# Mutating a minibinder against an HPt domain protein

We begin with a 69-residue minibinder that lays two helices against an HPt domain-containing protein from unclassified Deltaproteobacteria.

Here is the target, possibly one domain of that protein: MSERSAIRVSISSVVMPLIPDFLEARAEDAVRIPALADARDYAEVRRLGHNMKGNGAAYGFVFITEIGAEIERAAHDEDGSKANAAAARLSDYLTRVIVVAVDQ

And here is the starting design: MNEEEEEEEEERRRRSRLEESMRRIKSIKKRLEKSTDPEEAEKFRHILEDLEEILKRRKRREEEEEKEE

Folding the sequences together gives this model.
Amino acid sequence: MSERSAIRVSISSVVMPLIPDFLEARAEDAVRIPALADARDYAEVRRLGHNMKGNGAAYGFVFITEIGAEIERAAHDEDGSKANAAAARLSDYLTRVIVVAVDQ
Amino acid sequence: MNEEEEEEEEERRRRSRLEESMRRIKSIKKRLEKSTDPEEAEKFRHILEDLEEILKRRKRREEEEEKEE
Repeated sequence: MSERSAIRVSISSVVMPLIPDFLEARAEDAVRIPALADARDYAEVRRLGHNMKGNGAAYGFVFITEIGAEIERAAHDEDGSKANAAAARLSDYLTRVIVVAVDQ
Repeated sequence: MNEEEEEEEEERRRRSRLEESMRRIKSIKKRLEKSTDPEEAEKFRHILEDLEEILKRRKRREEEEEKEE
């Protein structure tokens, strides 16, 4: 059986109840970013990337933090192609991530 | 299940999600108020900001769905 590799992320049990809403919001961001870049609204792209950096780190999603930094840089450069590529990586990550709770 | 029952069930789920979101925001605010660790406080501040954004998105969707009727 061909496996799209699962990406396991260990998350504090304290924030586990918030994870479904968090991931749903990031999936919405992945859809919004290409549309915002197409509309040349890089101020909003930057805001989404900046917030993703912060909340990614707060929840413990290292890869989401890295993608947020990419999106923020793409907005600074007004580089729609880079923004779209980062959004695609986010979308792919979200289909592969498996969240595992850890005590504290 | 007929259309009226589906609409009632969907509204109940939507209201429940909004109520749960408000409960979670209140819980995180309490943790932030009690925190004496700067790193923990910054973590919960980011979480709270994201939860408030999520709540805002849900309220906006609810308003749009009401107009479609």

The binder's first helix runs past target Val14, Pro17 and Leu18. Its second helix makes most of the contacts, stretching from target Ala58 and Tyr59 to the acidic Asp21, Glu24, Glu28 and Asp29.

Every structure here is modelled, and every effect on binding is computed from those models rather than measured. Mutations are always in the binder, and each mutant is built on and compared with the best design so far, the template.

## p.Glu19Lys + p.Lys43Arg + p.Arg58His

In the binder, Glu19 has no steady partner, Lys43 rests on target Ala58, and Arg58 forms salt bridges with target Asp21 and Glu24. Changing all three is predicted to be harmless but no help, so the template stays. Arg43 adds a hydrogen bond to the target Ala58 backbone and binder Asp50 gains one to target Tyr59, while His58 only grazes target Asp21. Gains and losses may cancel.

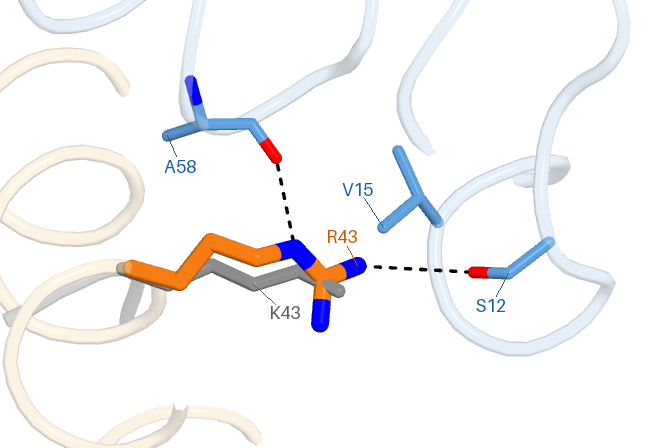
Here is p.Lys43Arg near target Ser12, Val15 and Ala58, with the old side chain gray, the new one orange and target residues blue. These views use one predicted model apiece and draw its polar contacts as dashes; some don't hold up in repeat predictions, and the text doesn't count them.

## p.Arg17Tyr + p.Glu53Lys + p.Arg57Tyr

Tyrosines replace Arg17, paired with target Asp21 and Glu24, and Arg57, paired with target Glu28 and Asp29. The unengaged Glu53 becomes lysine. Predicted affinity decreases sharply, and the binder cannot be placed reliably. Lost salt bridges are a plausible cause.

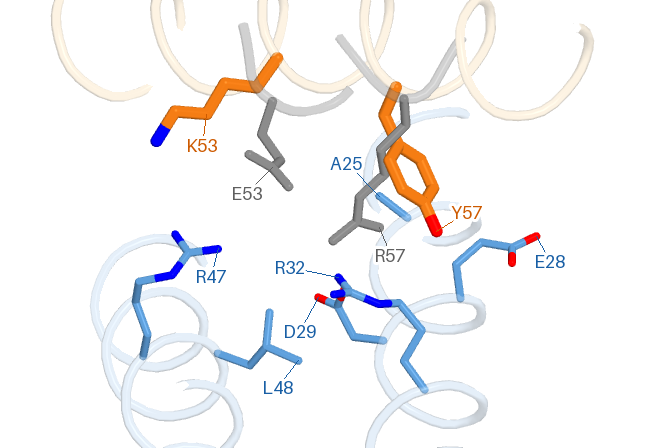
We see p.Arg57Tyr + p.Glu53Lys with target Glu28, Asp29, Arg32 and Arg47.

## p.Arg24Ile + p.Lys43Ile + p.Ile47Asn

Binder Arg24 lies against target Pro17 and Leu18, Lys43 against target Ala58, and Ile47 against target Ala58 and Tyr59. Replacing them is predicted to be very harmful. No trustworthy arrangement emerges. A polar asparagine may suit that nonpolar patch poorly, but its effect is not isolated.

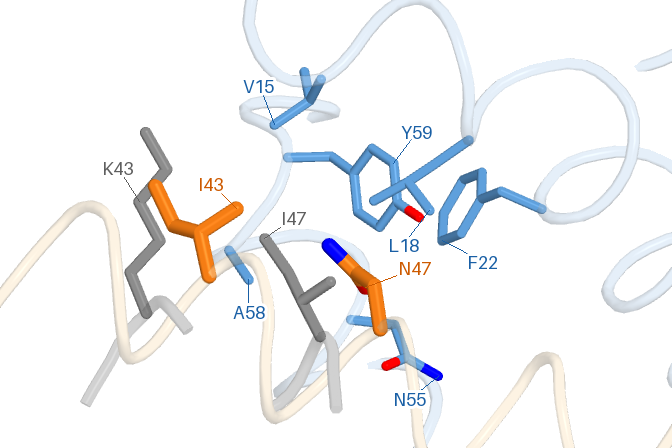
Target Leu18, Ala58 and Tyr59 accompany p.Ile47Asn + p.Lys43Ile.

## p.Arg17Lys + p.Ile47Pro + p.Glu53Gln

Now lysine replaces Arg17, the partner of target Asp21 and Glu24, proline replaces Ile47 over target Ala58 and Tyr59, and the free Glu53 becomes glutamine. This is predicted to diminish binding. The binder shifts: Pro47 meets target Asn55, Lys17 keeps only the bridge to target Glu24, and binder His46 leaves target Gly54. Proline, lacking a backbone amide hydrogen, probably disturbs the helix.

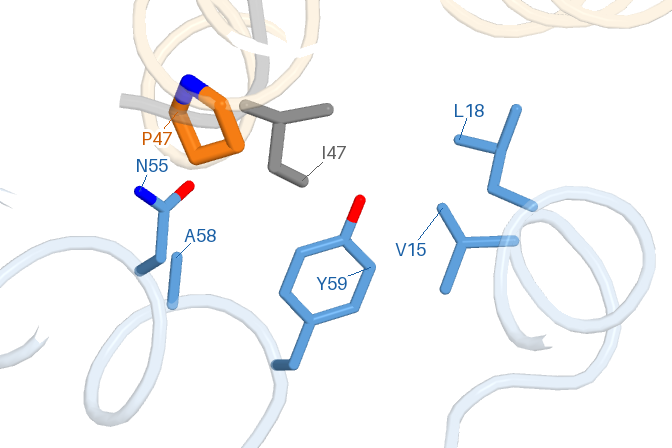
This view shows p.Ile47Pro with target Asn55, Ala58 and Tyr59.

## p.Arg17Lys

What about lysine alone at position 17, where arginine bridges to target Asp21 and Glu24? Predicted affinity increases, and this mutant becomes the template. Yet Lys17 merely brushes target Glu24, and binder Glu20 now sits near the like-charged target Asp21, so the contacts do not explain the gain. The previous loss presumably comes from the accompanying mutations.

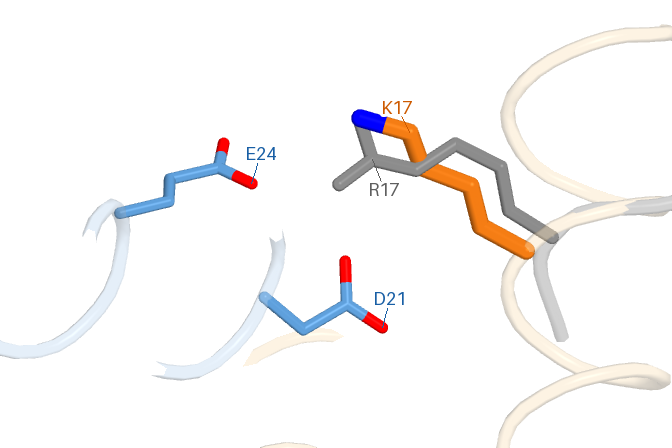
Target Asp21 and Glu24 appear beside p.Arg17Lys.

## p.Arg24His + p.Ile47Val + p.Arg57Pro

In this template, Arg24 touches target Leu18 and hydrogen-bonds to the target Pro17 backbone. Ile47 covers target Ala58 and Tyr59, and Arg57 pairs with target Glu28 and Asp29. Mutating the three is predicted to diminish binding greatly, leaving the binder's position uncertain. Proline may both bend the helix and cost it salt bridges.

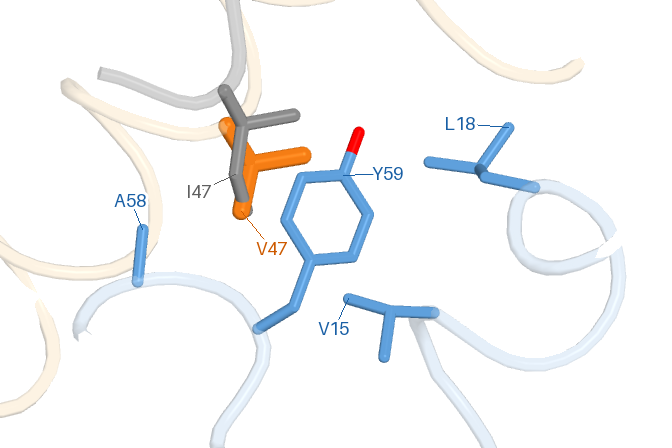
Here p.Ile47Val is drawn with target Val15, Leu18, Ala58 and Tyr59.

## p.Ile47Val + p.Arg57Asp + p.Arg61Met

Valine again shortens Ile47 at target Ala58 and Tyr59. Aspartate replaces Arg57, which pairs with target Glu28 and Asp29, and methionine replaces Arg61, another partner of Glu28. Predicted affinity decreases steeply. Val47 retains only target Tyr59, and positions 57 and 61 lose their contacts. The target's acids probably repel the aspartate, though all three mutations may contribute.

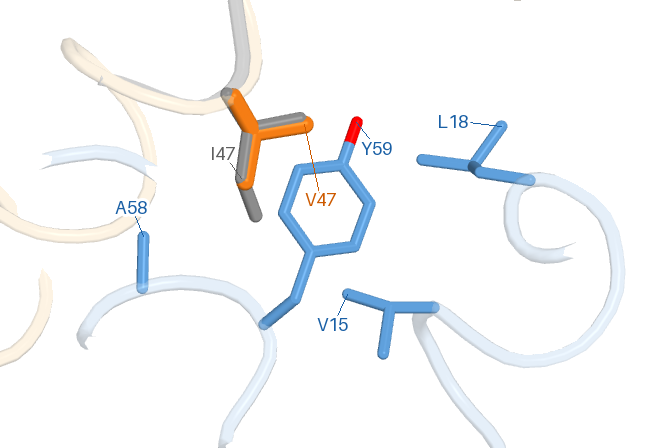
This mutant's p.Ile47Val appears with target Val15, Leu18, Ala58 and Tyr59.

## p.Arg24Asn

Next, asparagine replaces Arg24, which contacts target Pro17 and Leu18. Predicted affinity is essentially unchanged, and we keep the template. Asn24 lets go of Pro17 but still touches Leu18, while binder Asp50 gains a hydrogen bond to target Tyr59. The long arginine seems dispensable.

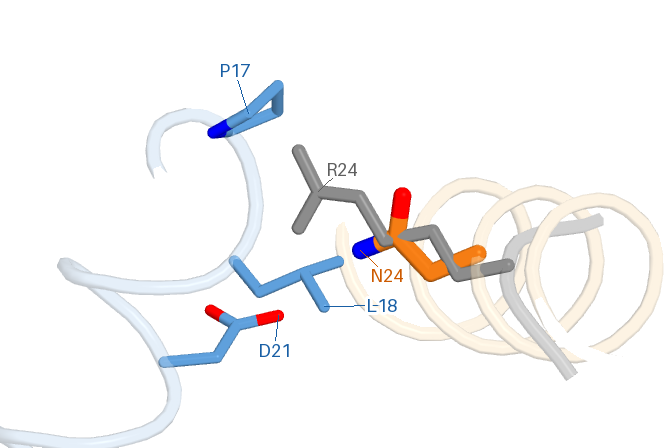
We see p.Arg24Asn alongside target Pro17, Leu18 and Asp21.

## p.Arg31Ala + p.Lys43Glu + p.Asp50Leu

Binder Arg31 leans on target Val14, and Lys43 on target Ala58. Binder Asp50 has a salt bridge to target Arg26 and a hydrogen bond to target Asn55. The triple mutant is predicted to be severely harmful, with no dependable placement. Leucine can make neither of aspartate's polar bonds, which may be part of the reason.

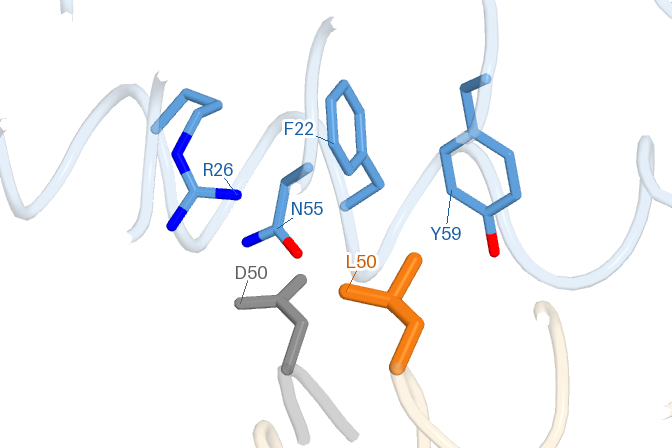
Target Phe22, Arg26, Asn55 and Tyr59 are shown with p.Asp50Leu.

## p.Ile47Phe + p.Glu53Asn + p.Arg57Lys

Phenylalanine replaces Ile47 at target Ala58 and Tyr59. Asparagine replaces Glu53, which in this template pairs with target Arg47, and lysine replaces Arg57 opposite target Glu28 and Asp29. Predicted affinity decreases by a wide margin, and the modelled complex is unreliable. The ring may crowd its site, or the salt bridges may suffer.

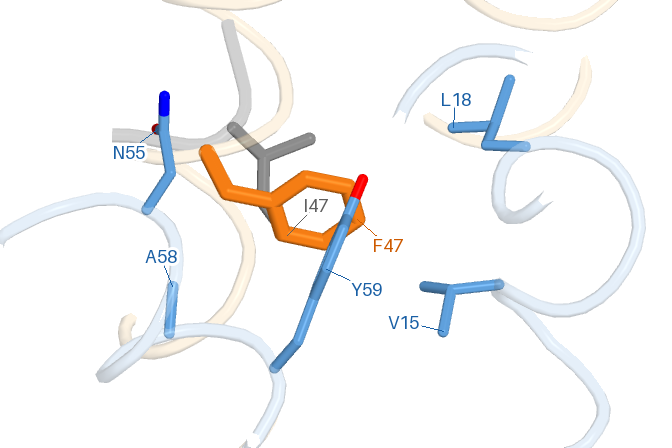
This close-up shows p.Ile47Phe with target Leu18, Ala58 and Tyr59.

## p.Arg31Tyr + p.Phe44Leu + p.Arg61Ile

Binder Arg31 and Phe44 both touch target Val14, while Arg61 pairs with target Glu28. Together, their replacements are predicted to diminish binding markedly. None of the new side chains holds a steady contact, suggesting that the interface loosens at both ends.

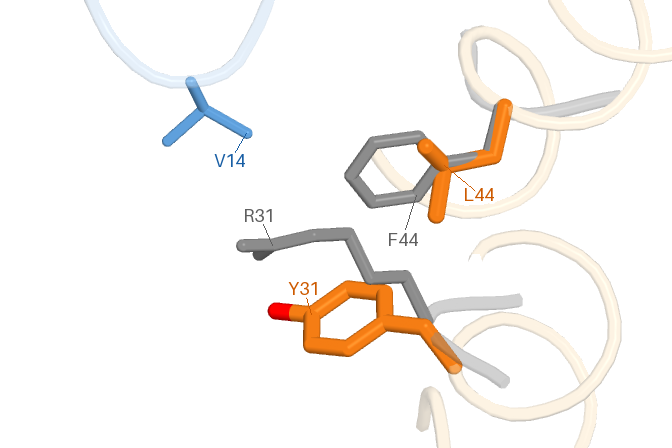
Target Val14 is drawn with p.Arg31Tyr + p.Phe44Leu.

## p.His46Ser + p.Asp50Thr + p.Arg58Asn

Here we mutate His46, which touches target Gly54, Asp50, which engages target Arg26 and Asn55, and Arg58, which bridges to target Asp21 and Glu24. The combination is predicted to be highly harmful. The binder finds no convincing position, perhaps because charged residues with complementary partners have become neutral.

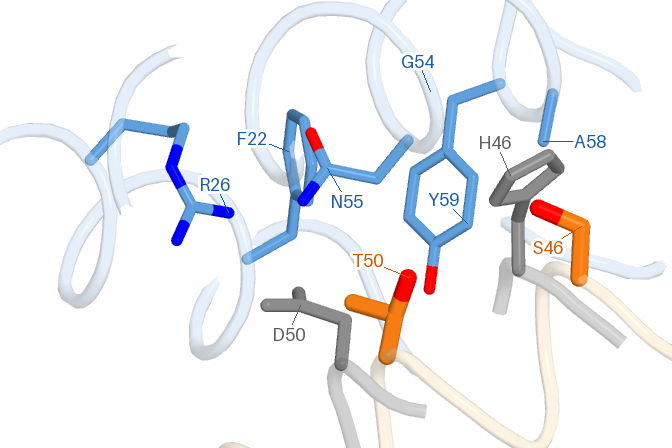
We see p.Asp50Thr + p.His46Ser with target Arg26, Gly54 and Asn55.

## p.Glu62Ile

Isoleucine replaces Glu62, late in the second helix and without a steady target partner. The mutation is predicted to be harmless, with no gain, and is not kept. Binder Asp50 picks up target Tyr59, but Ile62 itself stays unengaged, probably explaining the indifference.

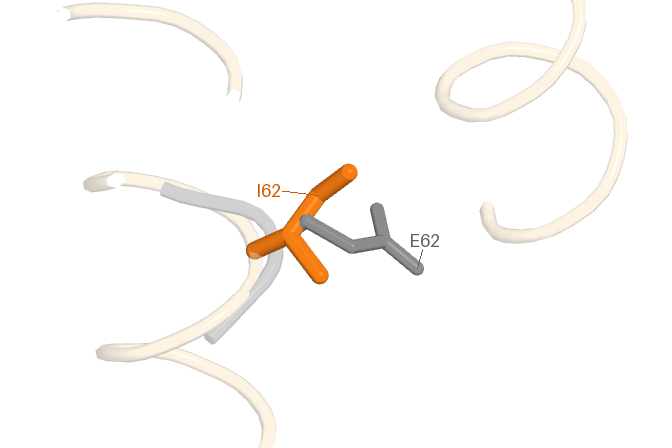
Here is p.Glu62Ile, with no target residue close enough to draw.

## p.Glu20Arg + p.Arg24Asn + p.Glu33Lys

Along the first helix, Glu20, near target Asp21, becomes arginine. Arg24, on target Pro17 and Leu18, becomes asparagine, and the unengaged Glu33 becomes lysine. The set is predicted to boost binding, and all three mutations enter the template.

Arg20 lies against target Asp21 and forms a salt bridge with it, Asn24 keeps target Leu18, and Lys33 has no steady partner. Binder Asp50 also engages target Tyr59. Turning repulsion into attraction at position 20 is the likeliest explanation, since p.Arg24Asn alone changes little, but no mutant separates p.Glu20Arg from p.Glu33Lys.

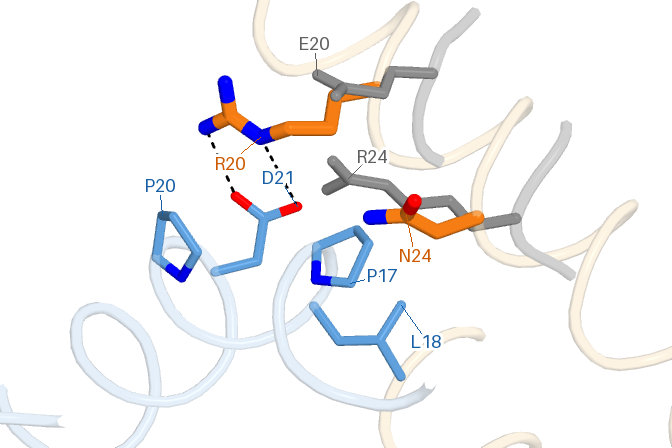
Target Pro17, Leu18, Pro20 and Asp21 accompany p.Arg24Asn + p.Glu20Arg.

## p.Arg58Asn

Asparagine now replaces only Arg58, the partner of target Asp21 and Glu24. Predicted affinity decreases, and the template stands. Asn58 holds no steady contact, so the lost salt bridges probably matter. Histidine also loses them in our first mutant without a net cost, but there the accompanying mutations may compensate.

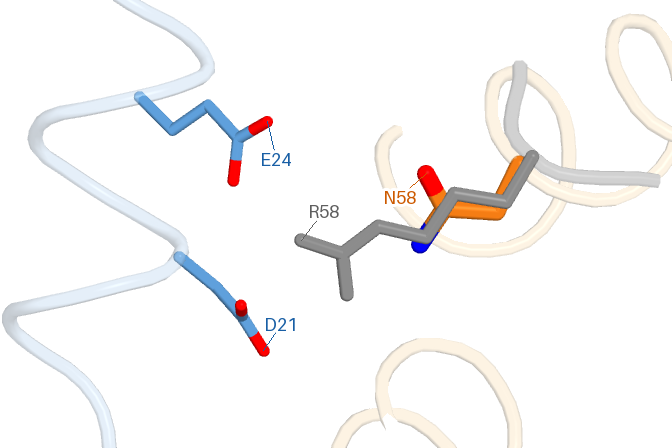
This view shows p.Arg58Asn with target Asp21 and Glu24.

## p.Glu4Pro

Proline replaces Glu4, which has no steady target contact. Predicted affinity holds about level, so the template is unchanged. Pro4 is equally unengaged, and a helix's first turn generally tolerates proline, which may be why it costs nothing.

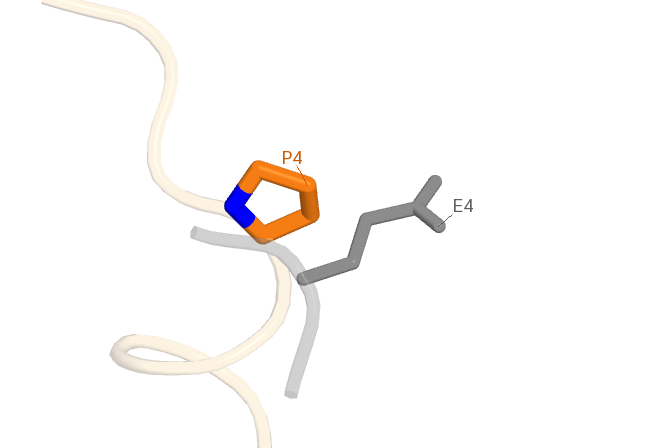
No target residue is near enough to appear with p.Glu4Pro.

## p.Glu3Thr

Its neighbour Glu3, also without a target partner, becomes threonine. This is predicted to be neither helpful nor harmful and is not carried forward. Thr3 makes no steady contact either, so the position likely lies outside the interface.

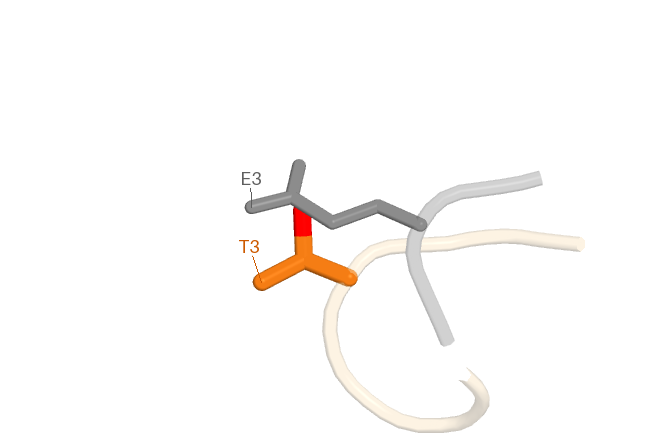
We see p.Glu3Thr, too far from the target for any of its residues to be drawn.

## p.Arg17Lys + p.Glu20Arg + p.Arg24Asn + p.Glu33Lys

The best design overall carries these four mutations, with higher predicted affinity than the start and a confidently modelled interface.

Its sequence is: MNEEEEEEEEERRRRSKLERSMRNIKSIKKRLKKSTDPEEAEKFRHILEDLEEILKRRKRREEEEEKEE

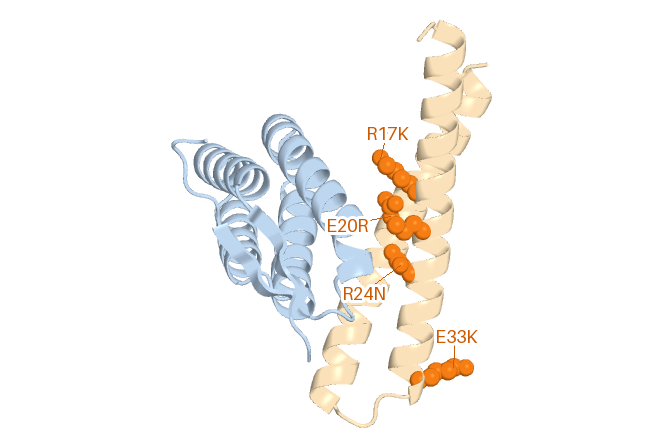
The whole complex shows the target in pale blue and the binder in pale orange, with side chains that differ from the start as orange spheres.

So what does this target want? The predictions favor positive side chains facing its acidic helix: binder Lys17 at target Glu24, Arg20 at target Asp21, Arg58 at both, and Arg57 at target Glu28 and Asp29. At position 17, they prefer lysine to arginine. Elsewhere the charges reverse. Binder Glu53 meets target Arg47, and binder Asp50 pairs with target Arg26 while hydrogen-bonding to target Asn55 and Tyr59.

They also favor keeping the close, largely nonpolar packing. Binder Ile47 covers target Ala58 and Tyr59, with binder Lys43 alongside. Binder Ile28 and Leu51 meet target Leu18, where asparagine suffices at binder position 24. Binder Ile54 lies against target Asp21 and Ala25, and binder Arg31 and Phe44 against target Val14.

The predictions disfavor proline within the contact stretch of the second helix, acids facing the target's acids, asparagine at position 58, and replacing binder Ile47, Asp50 or Arg57. Only the warning about position 58 rests on a single mutation; the others are inferred from mutants with several changes at once.